# Fitting a nanobody to a Paenibacillus DUF1330 protein

A proline set within a helix was the most distinctive residue of this site, offering its nonpolar ring to an approaching binder. It belonged to a DUF1330 domain-containing protein from Paenibacillus. Nothing was measured at the bench: all structures and effects on binding were computed.

Target sequence: MSAYVIFIREHSHDPEELRIYSQKAPGGLAGHPVTPLAVYGTHEVIEGPAIEGAAILEFPSIEAAKVWYYSPAYQDAVQHRLRGGTYRGIIVEGVSAAASE

Starting nanobody: EVQLVESGGGLVQPGGSLRLSCAASGRTFGEAYMAWYRQAPGKGRELVAGIDPEHKTNYADSVKGRFTISRDNAKNTLYLQMNSLRPEDTAVYYCAAFVVDPEPRNPKEDEIGFYWGQGTLVTVSS

In silico complex, binder last:
């Protein structure tokens, strides 16, 4: 079952910390079976409070997503994201791909 | 705005070699983490190889020792040398970039950017 990591940036507080995160975070993907599906592209809020953007990363499993998120490389980067902005983050299990064949 | 254009795909026999190229437009190439992904028919995209702005490389286990990623920042070009090709390497290969664009058209949304190329097909078959 695929898994999706979803980050929603609600507010930016410190642009320089977010810049540092942006420089470090791509390296944290190295060696992990991740496929970026959306990375803070154009968005439209259809209900609820305003947000600044969202990212969606696909992994082959929840376990794979957790291995990436808690990896030393990503954890080094993520401290800058959390200092730089207010986010919501979740990992959600996808549906079976068997029907898409 | 970053555009990535892959080339160099084709049909090759098992054990053969191909060199993929990715031409990047835009001014952010030298600051980007660059990568090659591939997508076999009916499967998701998987990371094949990556290279950071300091030329540190990483590879999927399935391609270690056979594939070499490199970058030429003066030419804004990413390369993938693929040797000892196997039928399992058959896929569409995509160039990808993770960039911060220092002259963004929309400054807040360009602090983290991810871009895909159109893909180039590699077929390894007898």
């Amino acid at each position: 079952m695929s898994a999706y990591v979803i980050f929603i940036r609600e507010h930016s507080h410190d642009p320089e910390e977010l810049r540092i995160y942006s420089q470090k975070a791509p390296g944290g993907l190295a060696g992990h079976p991740v496929t970026p599906l959306a990375v803070y592209g154009t968005h439209e809020v259809i209900e609820g409070p305003a947000i600044e953007g969202a990212a969606i990363l696909e992994f082959p499993s929840i376990e794979a997503a957790k291995v990436w998120y808690y990896s030393p490389a990503y954890q080094d980067a993520v401290q800058h994201r959390l200092r730089g902005g207010t986010y919501r983050g979740i990992i959600v299990e996808g549906v079976s791909a068997a029907a898409s064949e | 705005e970053v555009q990535l254009v892959e080339s160099g795909g084709g049909l090759v026999q098992p054990g053969g070699s191909l060199r993929l190229s990715c031409a990047a437009s835009g001014r952010t190439f030298g600051e980007a983490y660059m990568a090659w992904y591939r997508q076999a028919p009916g499967k998701g995209r998987e990371l094949v190889a990556g290279i950071d702005p300091e030329h540190k490389t990483n590879y999927a286990d399935s391609v270690k020792g056979r594939f070499t990623i490199s970058r030429d920042n003066a030419k804004n070009t990413l390369y993938l040398q693929m040797n000892s090709l196997r039928p399992e390497d058959t896929a569409v290969y995509y160039c990808a970039a993770f960039v911060v664009d220092p002259e963004p058209r929309n400054p807040k949304e360009d602090e983290i950017g991810f871009y895909w190329g159109q893909g180039t097909l590699v077929t390894v078959s007898s």

Numbering ran sequentially along each chain, not by an antibody scheme. Residues below belong to the binder unless assigned to the target.

At the start, Y33 in CDR1 lay against target P26 and G27, and N58 in CDR2 against target A30. In CDR3, F98 spanned target P26, L29 and P36, while F114 covered target P36 and V39. Each candidate was built on the best design so far, the current lead, and only swaps that made a new lead were carried forward.

## CDR3 and its neighbouring loops

Introducing Y33F/N58L/F114E lowered the predicted affinity. The candidate could not be placed reliably, so its contacts were unknown. A charge beside nonpolar target P36 and V39 may have been costly, although either other swap could have contributed.

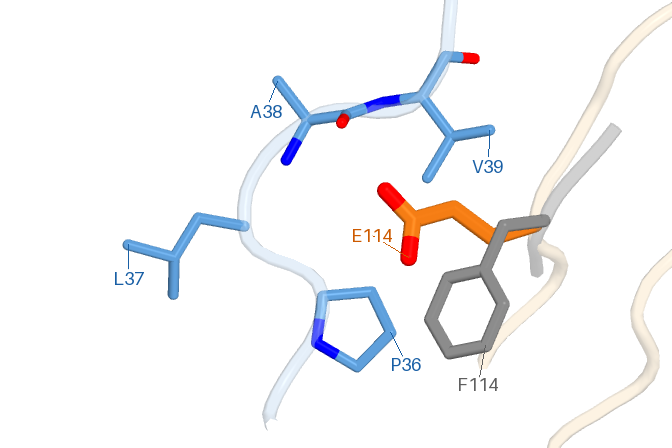
F114E laid onto the earlier pose near target P36 and V39, with the old side chain gray, the new one orange and target residues blue. Only one of the repeated predictions is pictured each time, with dashes for its possible hydrogen bonds; some don't hold up in repeat predictions, and the text doesn't count them.

When A32P/R105P/E109V/I112L was applied, modelled binding went up, giving a new lead. The binder shifted, and position 112 moved from target S22 and Y40 to target P26 and V39, a greasier setting suited to leucine. V109 only grazed target R9 and E52. Neither proline made a lasting contact, though both may have stiffened their loops.

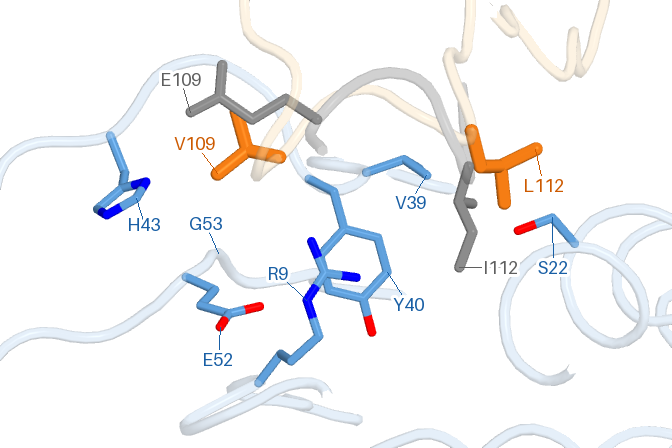
I112L and E109V with target R9, S22, V39, Y40 and E52.

Following D110P, the binder was predicted to hold the target more tightly, and the swap was kept. Aspartate had found no stable partner, whereas proline rested against target P15 and R19. Framework Y37 lost contact with target P36. This lone swap probably helped by adding nonpolar contact and restraining CDR3.

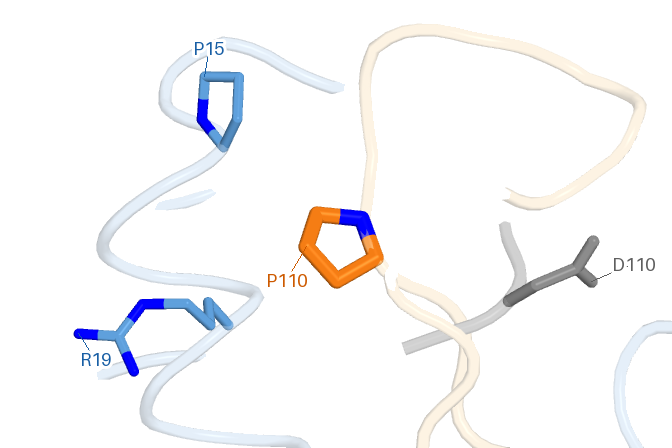
D110P beside target P15 and R19, with the old binder laid onto the new pose.

Under V100Q/K108V/E111L/F114M, computed binding was much worse. E111 had formed a salt bridge with target R9, which leucine exchanged for contact with target Y40. Q100 only skimmed target S22, while M114 stayed on target P36 and V39. The binder also shifted, and F98 left target P36, so the lost charge pair was only one plausible cause.

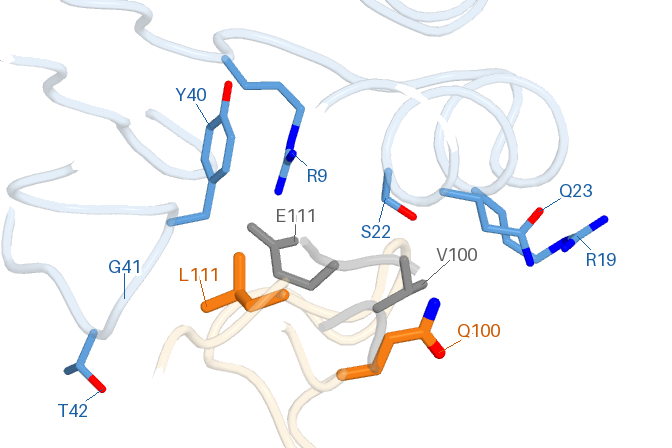
E111L and V100Q with target R9, R19, S22 and Y40.

## The target helix and the loop beyond it

Set against the current lead, Y33R/N58D/F114L was indistinguishable in predicted binding and was not kept. R33 retained target P26 and added target A30, D58 hydrogen-bonded to the backbone of target G31, and L114 preserved phenylalanine's partners. The cost of stripping water from the new charges may have offset the added contacts.

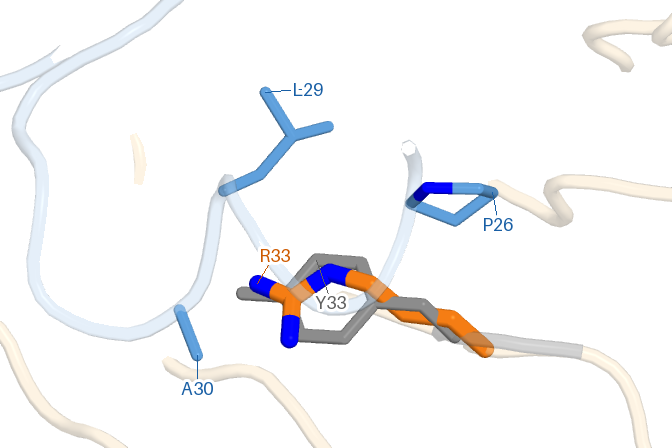
Y33R with target P26, L29 and A30.

By prediction, P53S/N58G/K108E made binding stronger, and this became the lead. Glycine gave up asparagine's close contact with target G31, S53 had no steady partner, and position 108 still only brushed target P15. Elsewhere, P32 reached target P26, Y33 reached target L29 and L112 reached target S22, suggesting that the whole binder had settled more snugly.

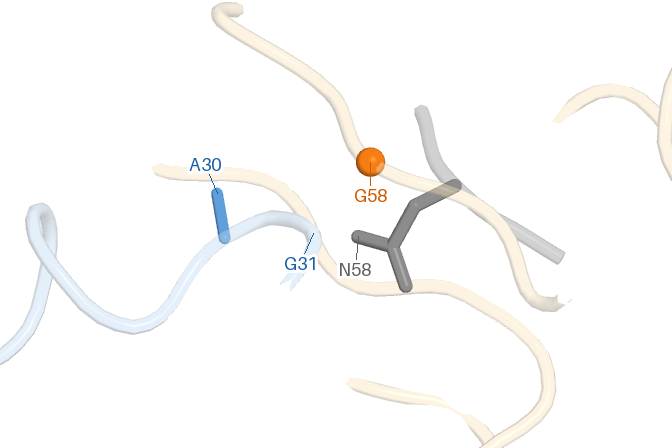
N58G beside target A30 and G31.

Introducing P32Y/K56Y/V109N/E111I sharply lowered the expected affinity. Position 32 left target P26 for target Q23, while positions 56 and 111 lost their faint contacts. N109 gained a hydrogen bond to target R9, but this may have been outweighed by separating the two proline rings or removing the glutamate.

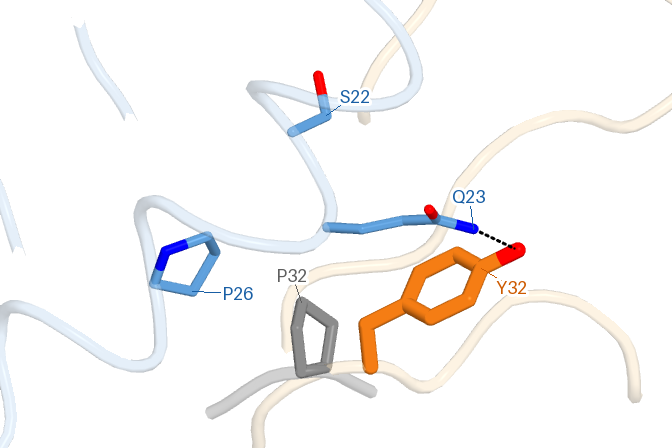
P32Y with target S22, Q23 and P26.

## Along CDR3

When V109K/E111K/F114N was applied, predicted binding fell steeply, and no dependable complex emerged. Judging from the lead, the lysines may have been repelled by target R9, and asparagine would have been a poor cover for target P36 and V39.

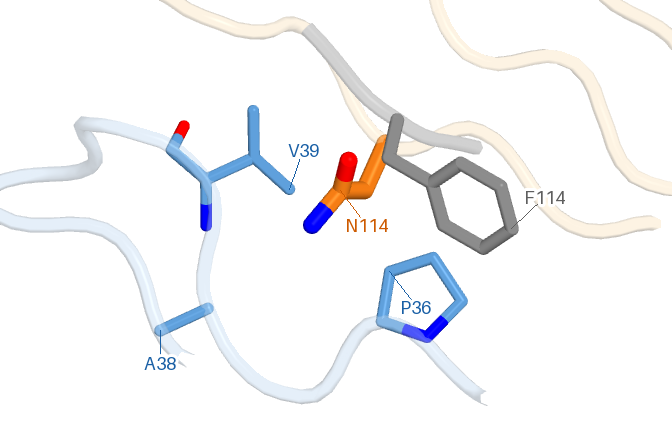
F114N laid onto the earlier pose near target P36, A38 and V39.

Following N106E/P107S, the modelled binder bound more tightly and took the lead. Neither position held a steady contact before or after. However, V109 now met target L18 and L112 met target V39, so the loop may have adjusted to seat these aliphatic side chains.

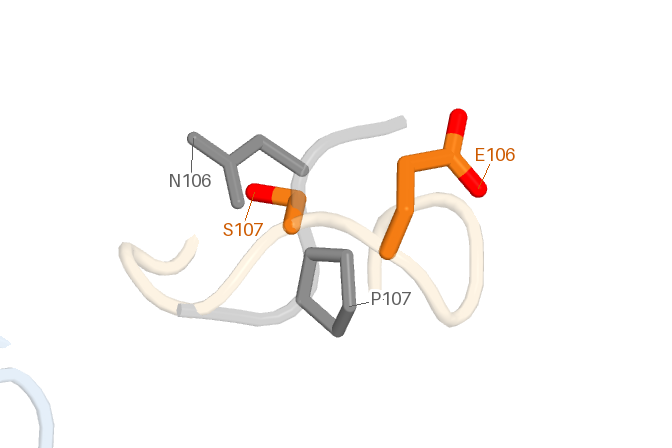
P107S and N106E, with no target residue close enough to be drawn.

Under G58Y/V109F, predicted binding was worse. Y58 leaned on target G31, F109 extended beyond target L18 to target R9 and P15, and E111 gained a salt bridge to target R9. These added contacts did not explain the decline, a reminder that more contact need not mean a better design.

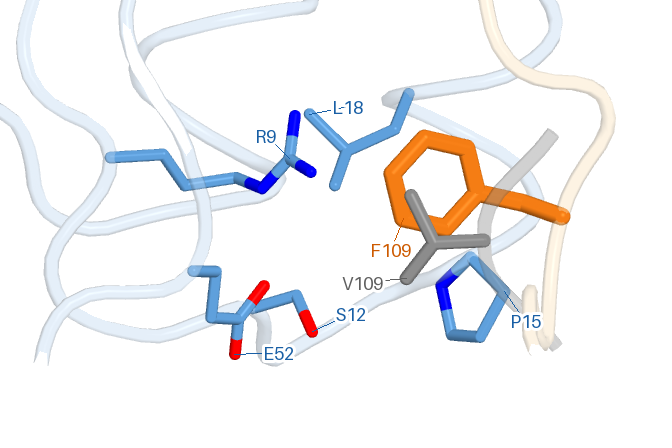
V109F with target R9, P15 and L18.

## CDR1, CDR2 and the rim

Compared with the current lead, P32R/Y33R/V109I/F114L was far inferior in computed binding. Its placement was too uncertain to assign contacts. Y33R and F114L had appeared in a neutral candidate, which cast suspicion on P32R, or on adjacent arginines where two rings had covered target P26. Neither explanation was tested separately.

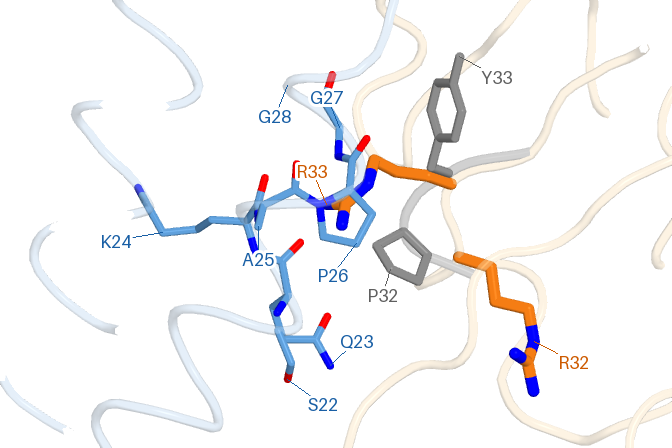
Y33R and P32R laid onto the earlier pose near target Q23, P26 and G27.

In the prediction, G30S/D52S/E103D strengthened binding, and all three swaps were kept. S52 nestled against target G27, which aspartate had only grazed, and K56 gained contact with target A30. A small, neutral residue plausibly suited the exposed backbone of glycine, although S30 and D103, without stable contacts, could have acted indirectly.

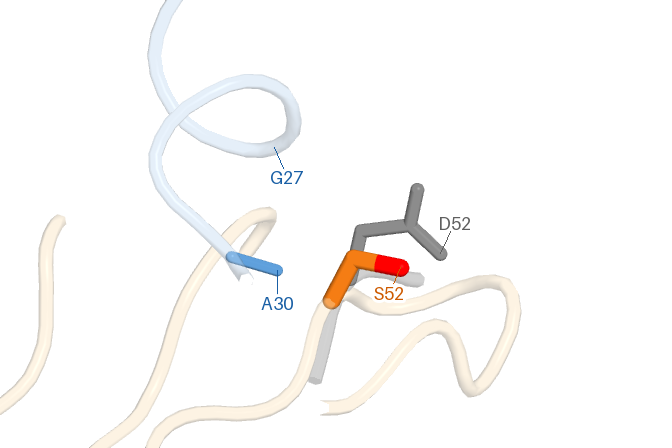
D52S beside target G27 and A30.

Introducing E31L/H55G/P102L/G113Y left predicted affinity about level, so the lead stood. Positions 31 and 55 remained unengaged, 102 still skimmed target Q23, and 113 still skimmed target V39. New contacts from V100 to target Q23 and from L112 to target P26 brought no evident net benefit.

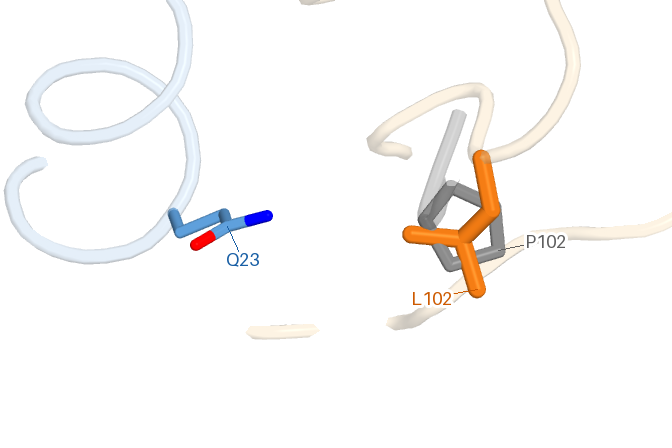
P102L beside target Q23.

When T28S/E31L/P102L/P104T was applied, computed binding rose, giving a new lead. None of the new side chains engaged the target closely, and position 104 gave up its contact with target R19. The benefit was perhaps indirect: S30 now hydrogen-bonded to target Q23, and V100 lay against that same residue.

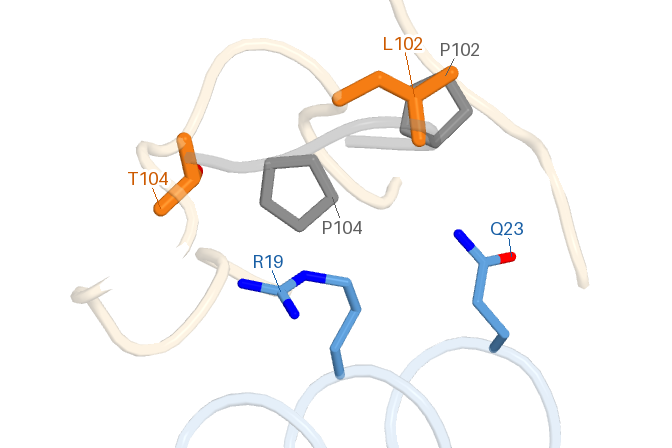
P102L and P104T with target R19 and Q23.

## The aromatic centre

Under Y33D/T57F/E108Y/E111D, modelled binding was much worse. Tyrosine had covered target P26, L29 and A30, but D33 reached only the proline. D111 lost glutamate's light touch on target Y40, and L47, S52 and K56 also lost contacts. Replacing a broad ring with a short acid probably hurt, as might shortening the side chain at 111.

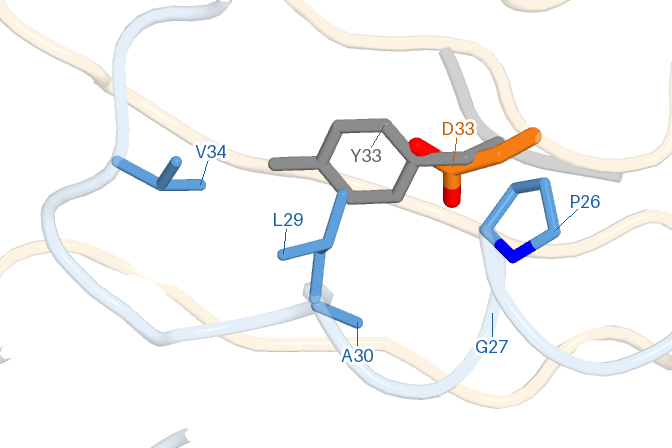
Y33D with target P26, L29 and A30.

Set against the current lead, G50I/F98I proved far inferior in predicted binding. F98 had bridged target P26, L29, P36 and V39, whereas isoleucine retained only target P26. I50 pressed against target A30, and Y33 lost its contact there. Both a smaller central side chain and crowding at 50 were plausible causes.

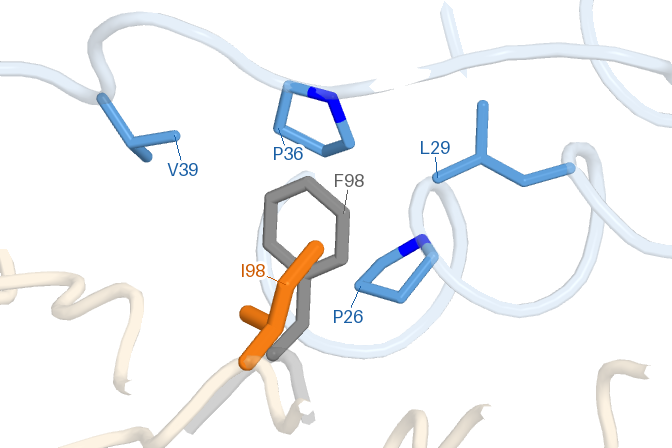
F98I with target P26, L29, P36 and V39.

## The whole interface

The best design was the lead established by T28S/E31L/P102L/P104T, predicted to bind far better than the start and modelled with a confident interface.

Final nanobody: EVQLVESGGGLVQPGGSLRLSCAASGRSFSLPYMAWYRQAPGKGRELVAGISSEHKTGYADSVKGRFTISRDNAKNTLYLQMNSLRPEDTAVYYCAAFVVDLDTPESEVPELGFYWGQGTLVTVSS

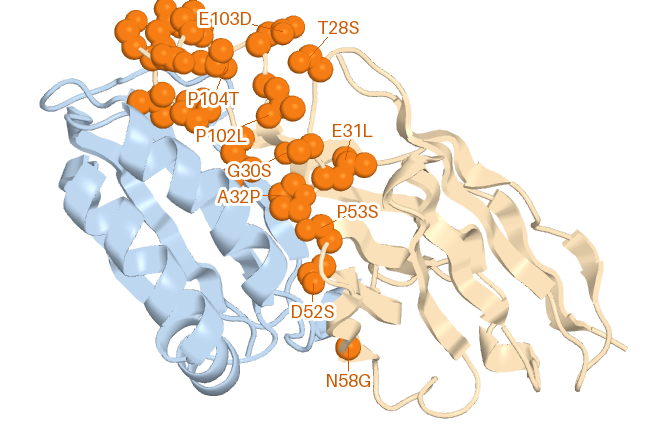
The final complex, with the target pale blue, the binder pale orange and side chains differing from the start as orange spheres.

The predictions favored a nonpolar cover over target P26, L29, P36 and V39: proline at 32, aromatic rings at 33 and 98, leucine at 112 and a hydrophobic residue such as phenylalanine at 114. Beside it, they favored compact V109 and P110 against target L18 and R19, small residues at 50, 52 and 58, and serine at 30 for a hydrogen bond to target Q23.

The choices to avoid were polar residues at 114, a short acid at 33, a smaller side chain at 98 and bulk at 32. Every candidate that replaced E111 was also predicted to bind far worse, arguing for glutamate there even though its salt bridge to target R9 came and went. Only D110P was tested alone, so the other preferences remained inferences from combined swaps.